Student: The target is the NIF system FeS cluster assembly NifU C-terminal domain-containing protein from the PVC group.

Target sequence: MKGIIYMEKKIRDMLEELRVHLQADGGDLEVVKIDGKNVDLRLKGACGCCPHATMTIKDGIQRILREKIDKDIVVERVE

Starting antibody Fv, numbered sequentially along each chain: VH: QVQLVQSGAEVKKPGASVKVSCKASGYTPSLVYIHWVRQAPGQGLEWMGYIIPQFSATKYNEKFKGKATMTSDTSASTAYMELSSLRSDDTAVYYCARSTMIRNYFRYWGQGTTVTVSS VL: DIVMTQSPSTLSASVGDRVTITCKASQSIDNYLAWYQQKPGKAPKLLISDASSLQSGVPSRFSGSGSGTEFTLTISSLQPDDFATYFCQQYDDIPFTFGQGTKLEIK

Tutor: Every structure here is computed, and every binding outcome comes from a predicted interface score rather than a measurement.

Student: What do H:Ser30→Tyr and H:Leu31→Ser do in the heavy chain's CDR-H1?

Tutor: Predicted affinity decreases. In the baseline, H:Leu31 rests against target His21, while H:Ser30 grazes His21, Ala24 and Asp25 (target residues carry no prefix). The candidate has no reliable pose, so neither substitution can be singled out.

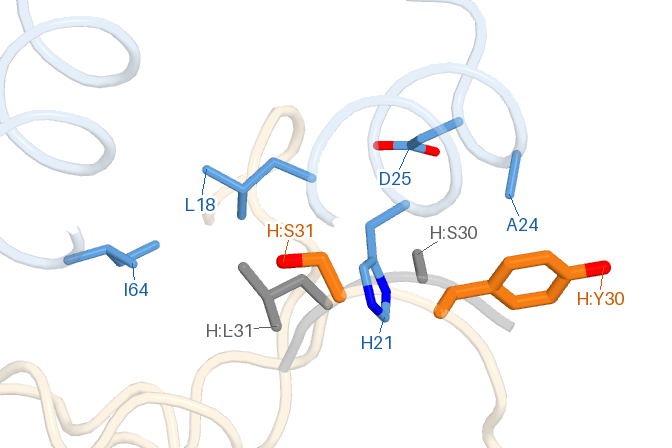
H:Ser30→Tyr and H:Leu31→Ser near His21, Ala24 and Asp25, with old side chains gray, new ones orange and target residues blue. Dashes in these pictures mark polar contacts in a single prediction; some don't hold up in repeat predictions, and the text doesn't count them.

Student: And L:Asp93→Ser, in the light chain's CDR-L3?

Tutor: Predicted binding is about the same, so the baseline stays. Either side chain only brushes Thr56, suggesting that the charge matters little here. L:Phe96 loses its contact with Thr56 at no evident cost.

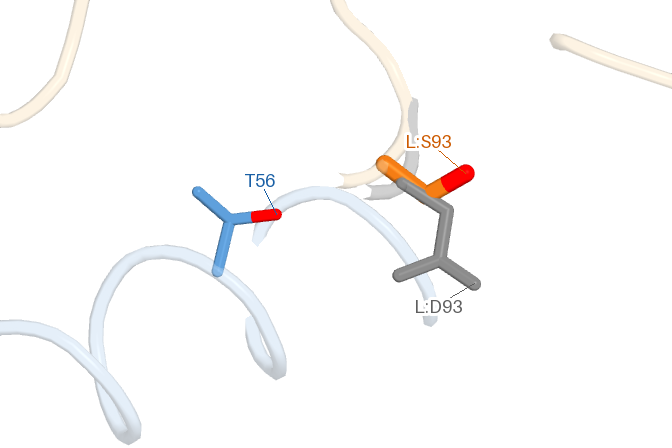
L:Asp93→Ser beside Thr56.

Student: What about H:Tyr33→Thr in CDR-H1 with H:Tyr50→Glu in CDR-H2?

Tutor: This is a poorer predicted binder. Both tyrosines lightly touch Gly60, and H:Tyr50 also borders Asp59 and Arg63. Their rings may support the binding loops, but the candidate's placement is too uncertain to tell.

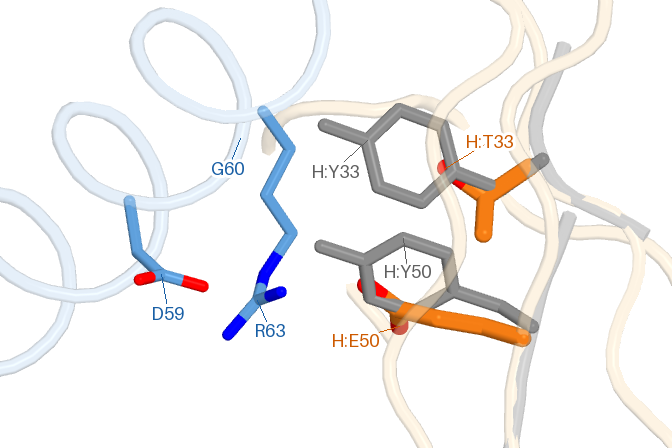
H:Tyr33→Thr and H:Tyr50→Glu laid onto the baseline pose, near Asp59, Gly60 and Arg63.

Student: How does H:Leu31→Tyr fare alone?

Tutor: It is predicted to bind more weakly. Leucine lies against His21, whereas the tyrosine candidate finds no dependable pose. A large aromatic ring may not fit there.

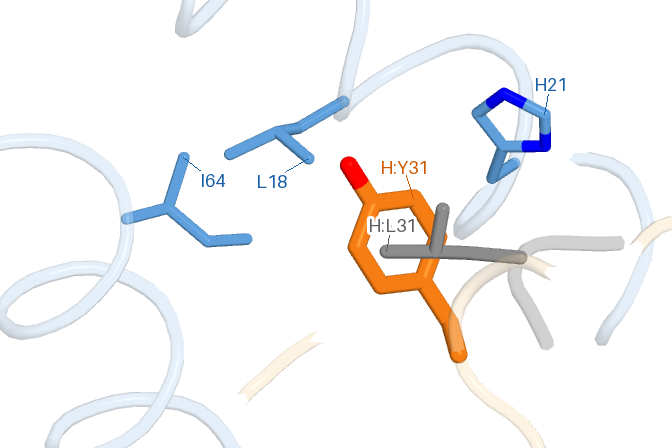
H:Leu31→Tyr with Leu18, His21 and Ile64.

Student: And H:Leu31→Ile with H:Ala57→Val in CDR-H2?

Tutor: Predicted affinity increases, making this the baseline. H:Ile31 keeps the His21 contact, while H:Val57 retains alanine's contacts with Arg63 and Ile64 and also reaches Glu67. In CDR-H3, H:Met101 now meets Gly60. Valine's extra methyl groups plausibly cover more of the target helix, though either substitution could be responsible.

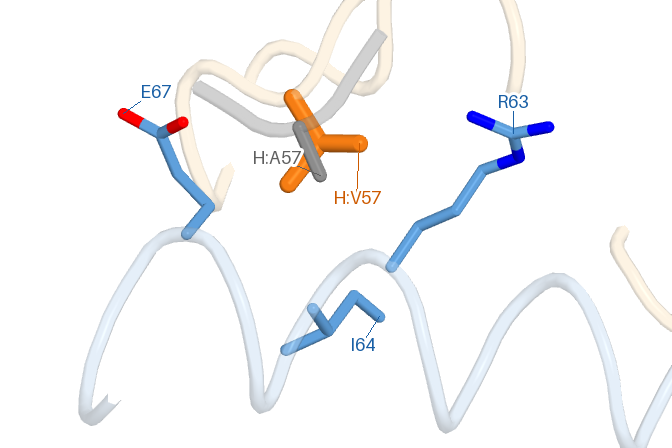
H:Ala57→Val beside Arg63, Ile64 and Glu67.

Student: What happens with H:Tyr50→Glu and H:Val57→Trp?

Tutor: Predicted affinity decreases sharply, and no trustworthy pose emerges. Tryptophan may be too bulky for valine's place against Arg63, Ile64 and Glu67, while glutamate could repel nearby Asp59. Their effects cannot be separated.

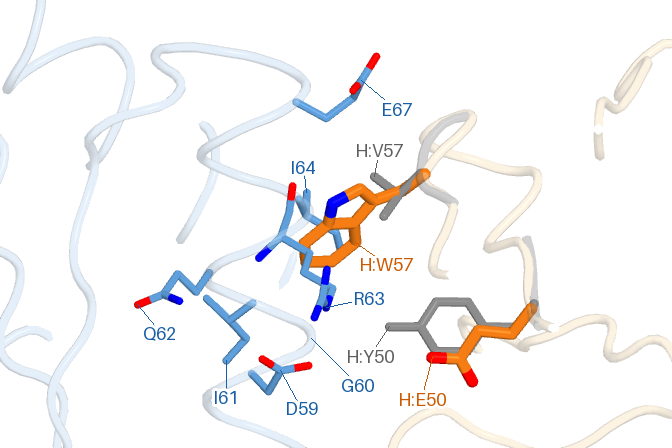
H:Tyr50→Glu and H:Val57→Trp laid onto the baseline pose, near Asp59, Arg63, Ile64 and Glu67.

Student: What about H:Phe55→Val, also in CDR-H2?

Tutor: It is a far poorer predicted binder. Phenylalanine nestles among Met14, Leu18, Ile64 and Lys68, a largely hydrophobic patch. With valine the complex cannot be modelled reliably, perhaps because so short a side chain cannot span that patch.

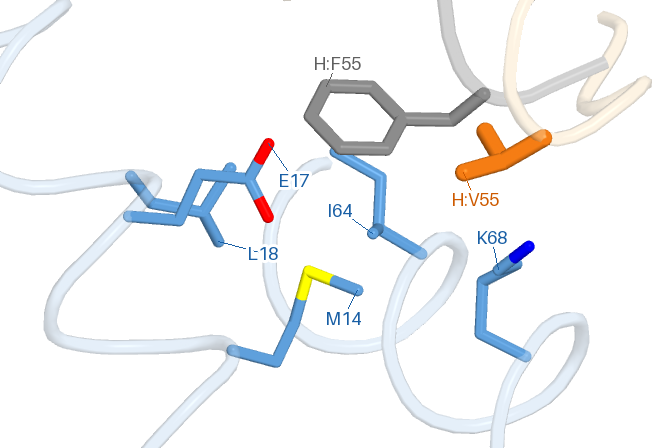
H:Phe55→Val among Met14, Leu18, Ile64 and Lys68.

Student: In CDR-H3, what do H:Thr100→Arg and H:Ile102→His do?

Tutor: The candidate is inferior by the score. H:Arg100 replaces a hydrogen bond to Asp25 with a salt bridge, but H:Arg103 loses its own salt bridge and hydrogen bond there. H:His102 sits against Ala53 and Ile57, giving up isoleucine's contacts with Leu22, Asp25, Ala46 and Cys47. The bond from L:Asp92 to His52 also disappears. The new charge pair seemingly cannot repay these losses.

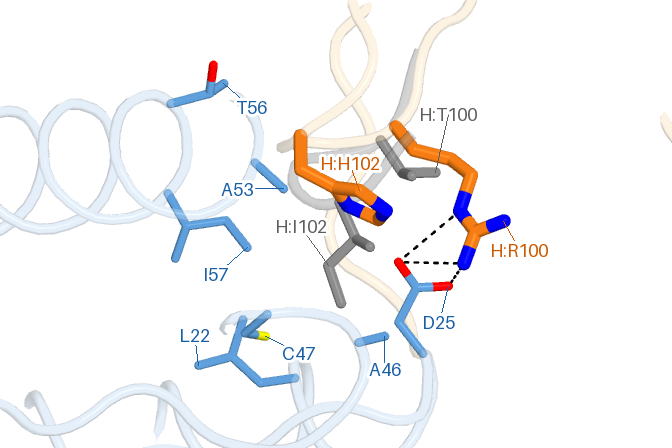
H:Thr100→Arg and H:Ile102→His with Leu22, Asp25, Ala53 and Ile57.

Student: And H:Phe55→Tyr with L:Tyr32→Gly in CDR-L1?

Tutor: This candidate is predicted to bind more tightly and becomes the baseline. H:Tyr55 keeps a ring against Met14, Leu18 and Ile64 and adds a hydrogen bond to Glu17. Glycine gives up L:Tyr32's packing against Cys50 and His52 and its bond to the His52 backbone.

Nearby, L:Asn31 replaces L:Asp92 in bonding to His52, L:Asp30 meets Pro51, and H:Asn104 bonds to Thr56. The gain could come from the new hydroxyl, this rearrangement, or both.

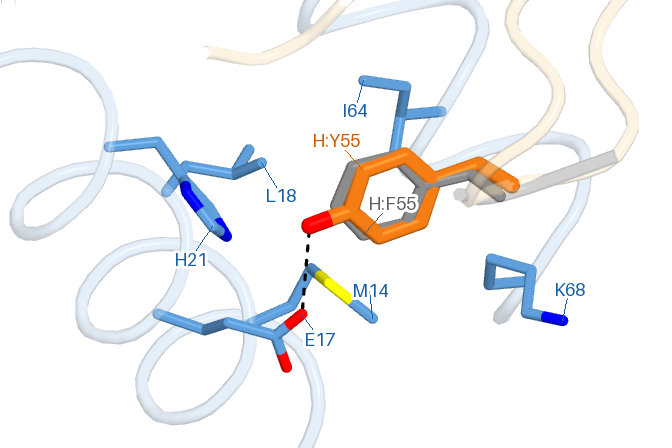
H:Phe55→Tyr with Met14, Glu17, Leu18 and Ile64.

Student: How do H:Ser56→Arg and H:Val57→Met fare in CDR-H2?

Tutor: Predicted affinity decreases. Serine skims Glu67, but arginine finds no lasting partner, and methionine touches the same residues as valine. Although hydrogen bonds to Arg63 and His21 appear elsewhere, H:Ile52 leaves Ile64 and H:Tyr55 leaves Met14. The longer side chains may unseat the loop's hydrophobic packing.

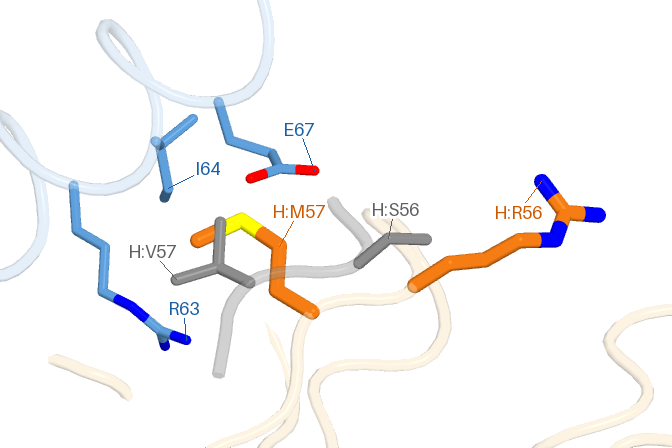
H:Ser56→Arg and H:Val57→Met near Arg63, Ile64 and Glu67.

Student: What does L:Ile94→Tyr do in CDR-L3?

Tutor: It gives a better predicted binder and is carried forward. Isoleucine has no consistent target contact, whereas tyrosine lies against Met55 and Asp59, probably thanks to its longer reach. H:Tyr50 also bonds to Asp59, the H:Thr58 backbone bonds to Arg63, and H:Ile102 meets Ile57, although L:Asp92 eases off His52.

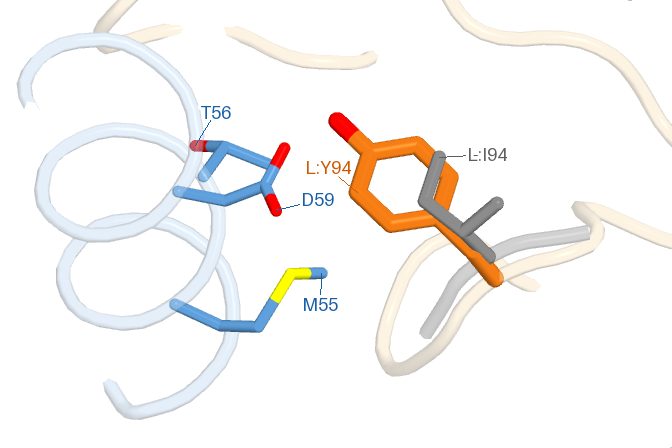
L:Ile94→Tyr beside Met55, Thr56 and Asp59.

Student: And H:Ser56→Asp?

Tutor: Predicted affinity is essentially unchanged, and serine stays. Aspartate puts a negative charge near Glu67, which serine only skims, and H:Asn104 loses a bond to His52. Both look unfavorable, so the contacts do not explain the tie.

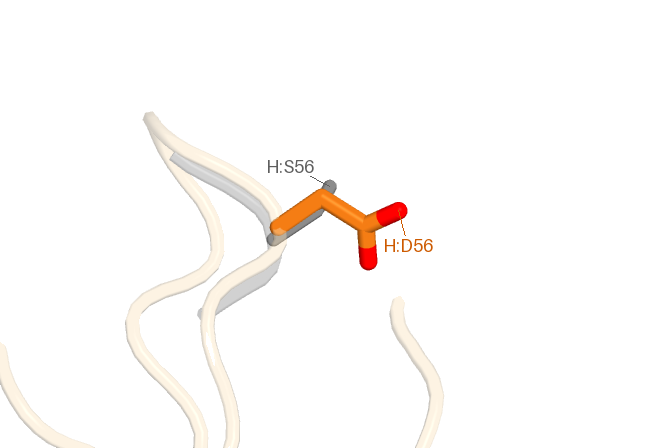
H:Ser56→Asp, with no target residue close enough to draw.

Student: What about H:Tyr55→Gln?

Tutor: It is predicted to bind much more weakly. Glutamine still touches Ile64 and Lys68 but loses Met14, Leu18 and the Glu17 bond. H:Pro29 also loses its hold on His21 and Ala24, and H:Asn104 a bond to His52. Together with the valine result, this suggests the patch needs an aromatic ring.

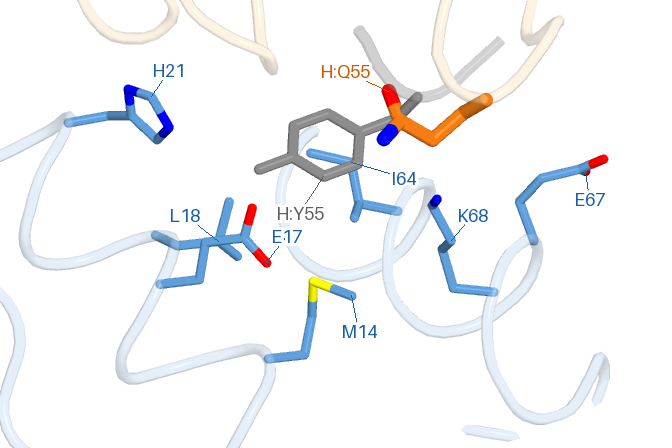
H:Tyr55→Gln among Met14, Glu17, Leu18, Ile64 and Lys68.

Student: What follows from H:Lys59→Glu in CDR-H2 with H:Asn104→Gln in CDR-H3?

Tutor: The candidate is about level by the score, so neither is kept. Glutamate turns a like-charge pairing with Arg63 into a salt bridge. Glutamine stays against Thr56 but lacks asparagine's hydrogen bonds to His52 and Thr56, and bonds to Asp25, Asp59 and Arg63 vanish elsewhere. Gains and losses may cancel.

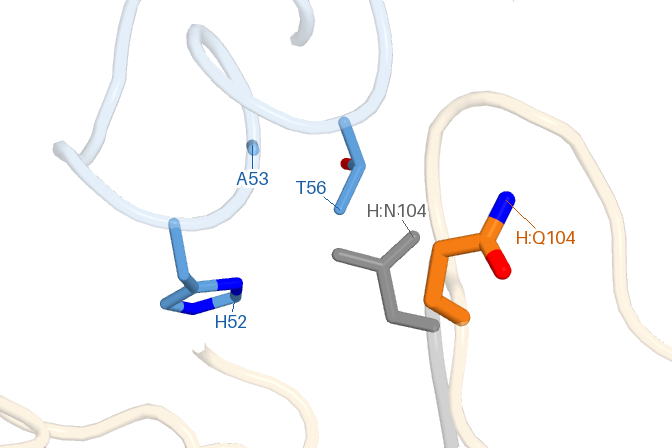
H:Asn104→Gln near His52, Ala53 and Thr56.

Student: And H:Ile31→Val with L:Asp92→Leu in CDR-L3?

Tutor: Predicted binding holds steady, as does the baseline. Valine preserves the His21 contact, and leucine settles against Pro51 and His52, which aspartate only grazes. That added packing brings the pair no evident advantage.

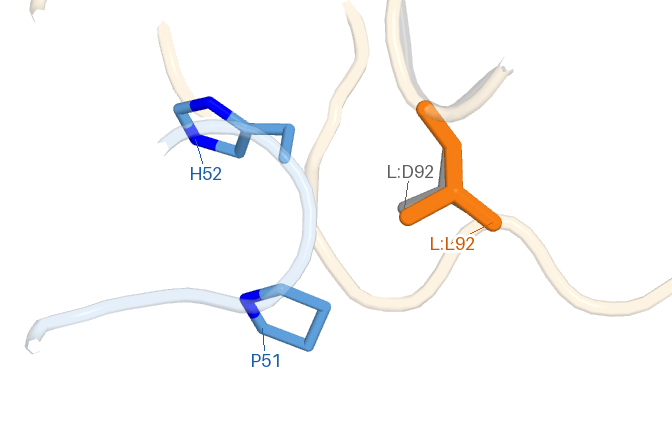
L:Asp92→Leu beside Pro51 and His52.

Student: How about H:Ile52→Val in CDR-H2 with L:Gly32→Ser?

Tutor: This one is inferior by the score. The shorter valine loses isoleucine's contact with Ile64. Serine packs against and bonds to His52, which glycine hardly reaches, but H:Asn104 loses its bond to that residue's backbone. Contacts from H:Tyr50 to Asp59 and H:Ile102 to Ile57 also go. Lost packing may contribute, though neither substitution is isolated.

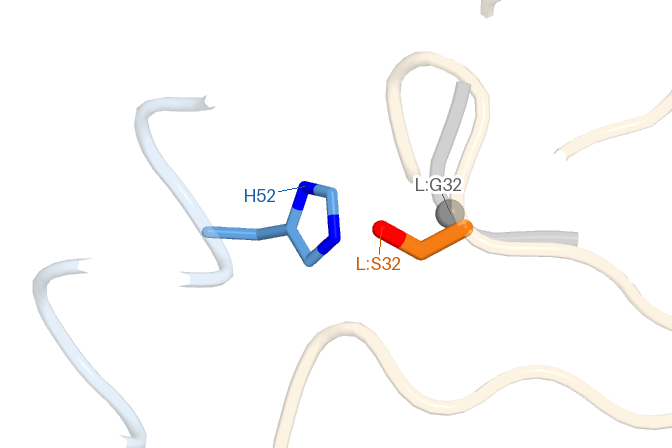
L:Gly32→Ser beside His52.

Student: What do L:Asp30→Asn in CDR-L1 and L:Asp50→Glu in CDR-L2 do?

Tutor: Predicted affinity stays about the same, and neither is kept. Asparagine preserves the Pro51 contact, while glutamate rests against His52 instead of hydrogen-bonding to it. L:Asp92 gains packing there, and heavy-chain contacts with His52, Ile57 and Asp59 drop away. This region seems to tolerate conservative substitutions.

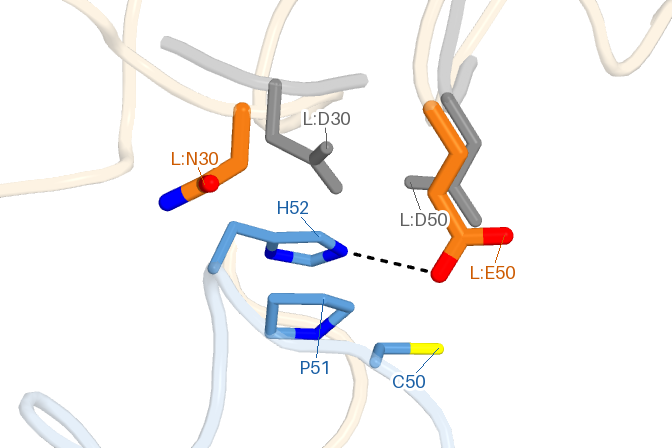
L:Asp30→Asn and L:Asp50→Glu near Cys50, Pro51 and His52.

Student: Which candidate is best overall?

Tutor: The one carrying H:Leu31→Ile, H:Phe55→Tyr, H:Ala57→Val, L:Tyr32→Gly and L:Ile94→Tyr. It is predicted to bind far more tightly than the start, with a confidently modelled interface.

Its sequence: VH: QVQLVQSGAEVKKPGASVKVSCKASGYTPSIVYIHWVRQAPGQGLEWMGYIIPQYSVTKYNEKFKGKATMTSDTSASTAYMELSSLRSDDTAVYYCARSTMIRNYFRYWGQGTTVTVSS VL: DIVMTQSPSTLSASVGDRVTITCKASQSIDNGLAWYQQKPGKAPKLLISDASSLQSGVPSRFSGSGSGTEFTLTISSLQPDDFATYFCQQYDDYPFTFGQGTKLEIK

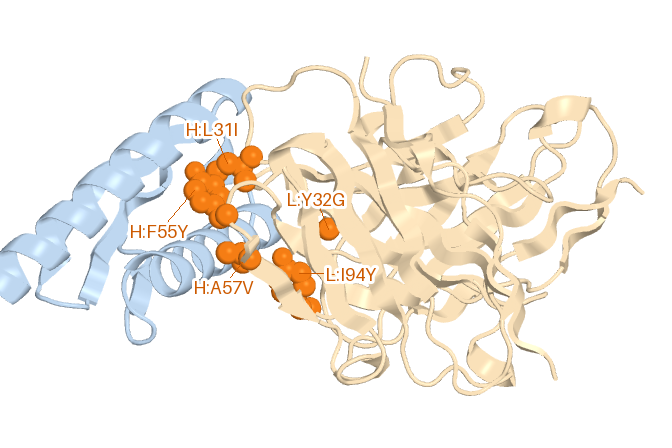
The whole final complex, target pale blue and binder pale orange, with side chains that differ from the start as orange spheres.

Student: What does this target want from a binder?

Tutor: The predictions most clearly favor an aromatic ring at H:55 against Met14, Leu18 and Ile64, with tyrosine also bonding to Glu17. Around it they favor modest aliphatic side chains: H:Ile31 or valine on His21, H:Ile52 on Ile64, and H:Val57 along Arg63, Ile64 and Glu67.

In the favored CDR-H3, hydrophobic H:Met101 and H:Ile102 cover Leu22 and Ile57, polar H:Thr100 and H:Arg103 hold Asp25, and H:Asn104 bonds to His52 and Thr56. On the light chain, the predictions favor L:Tyr94 reaching Met55 and Asp59.

They disfavor removing the ring at H:55 or placing tyrosine at H:31. Less certainly, since these substitutions come in pairs, they disfavor bulk at H:57, glutamate at H:50, shortening H:Ile52, and disturbing the CDR-H3 contacts around Asp25.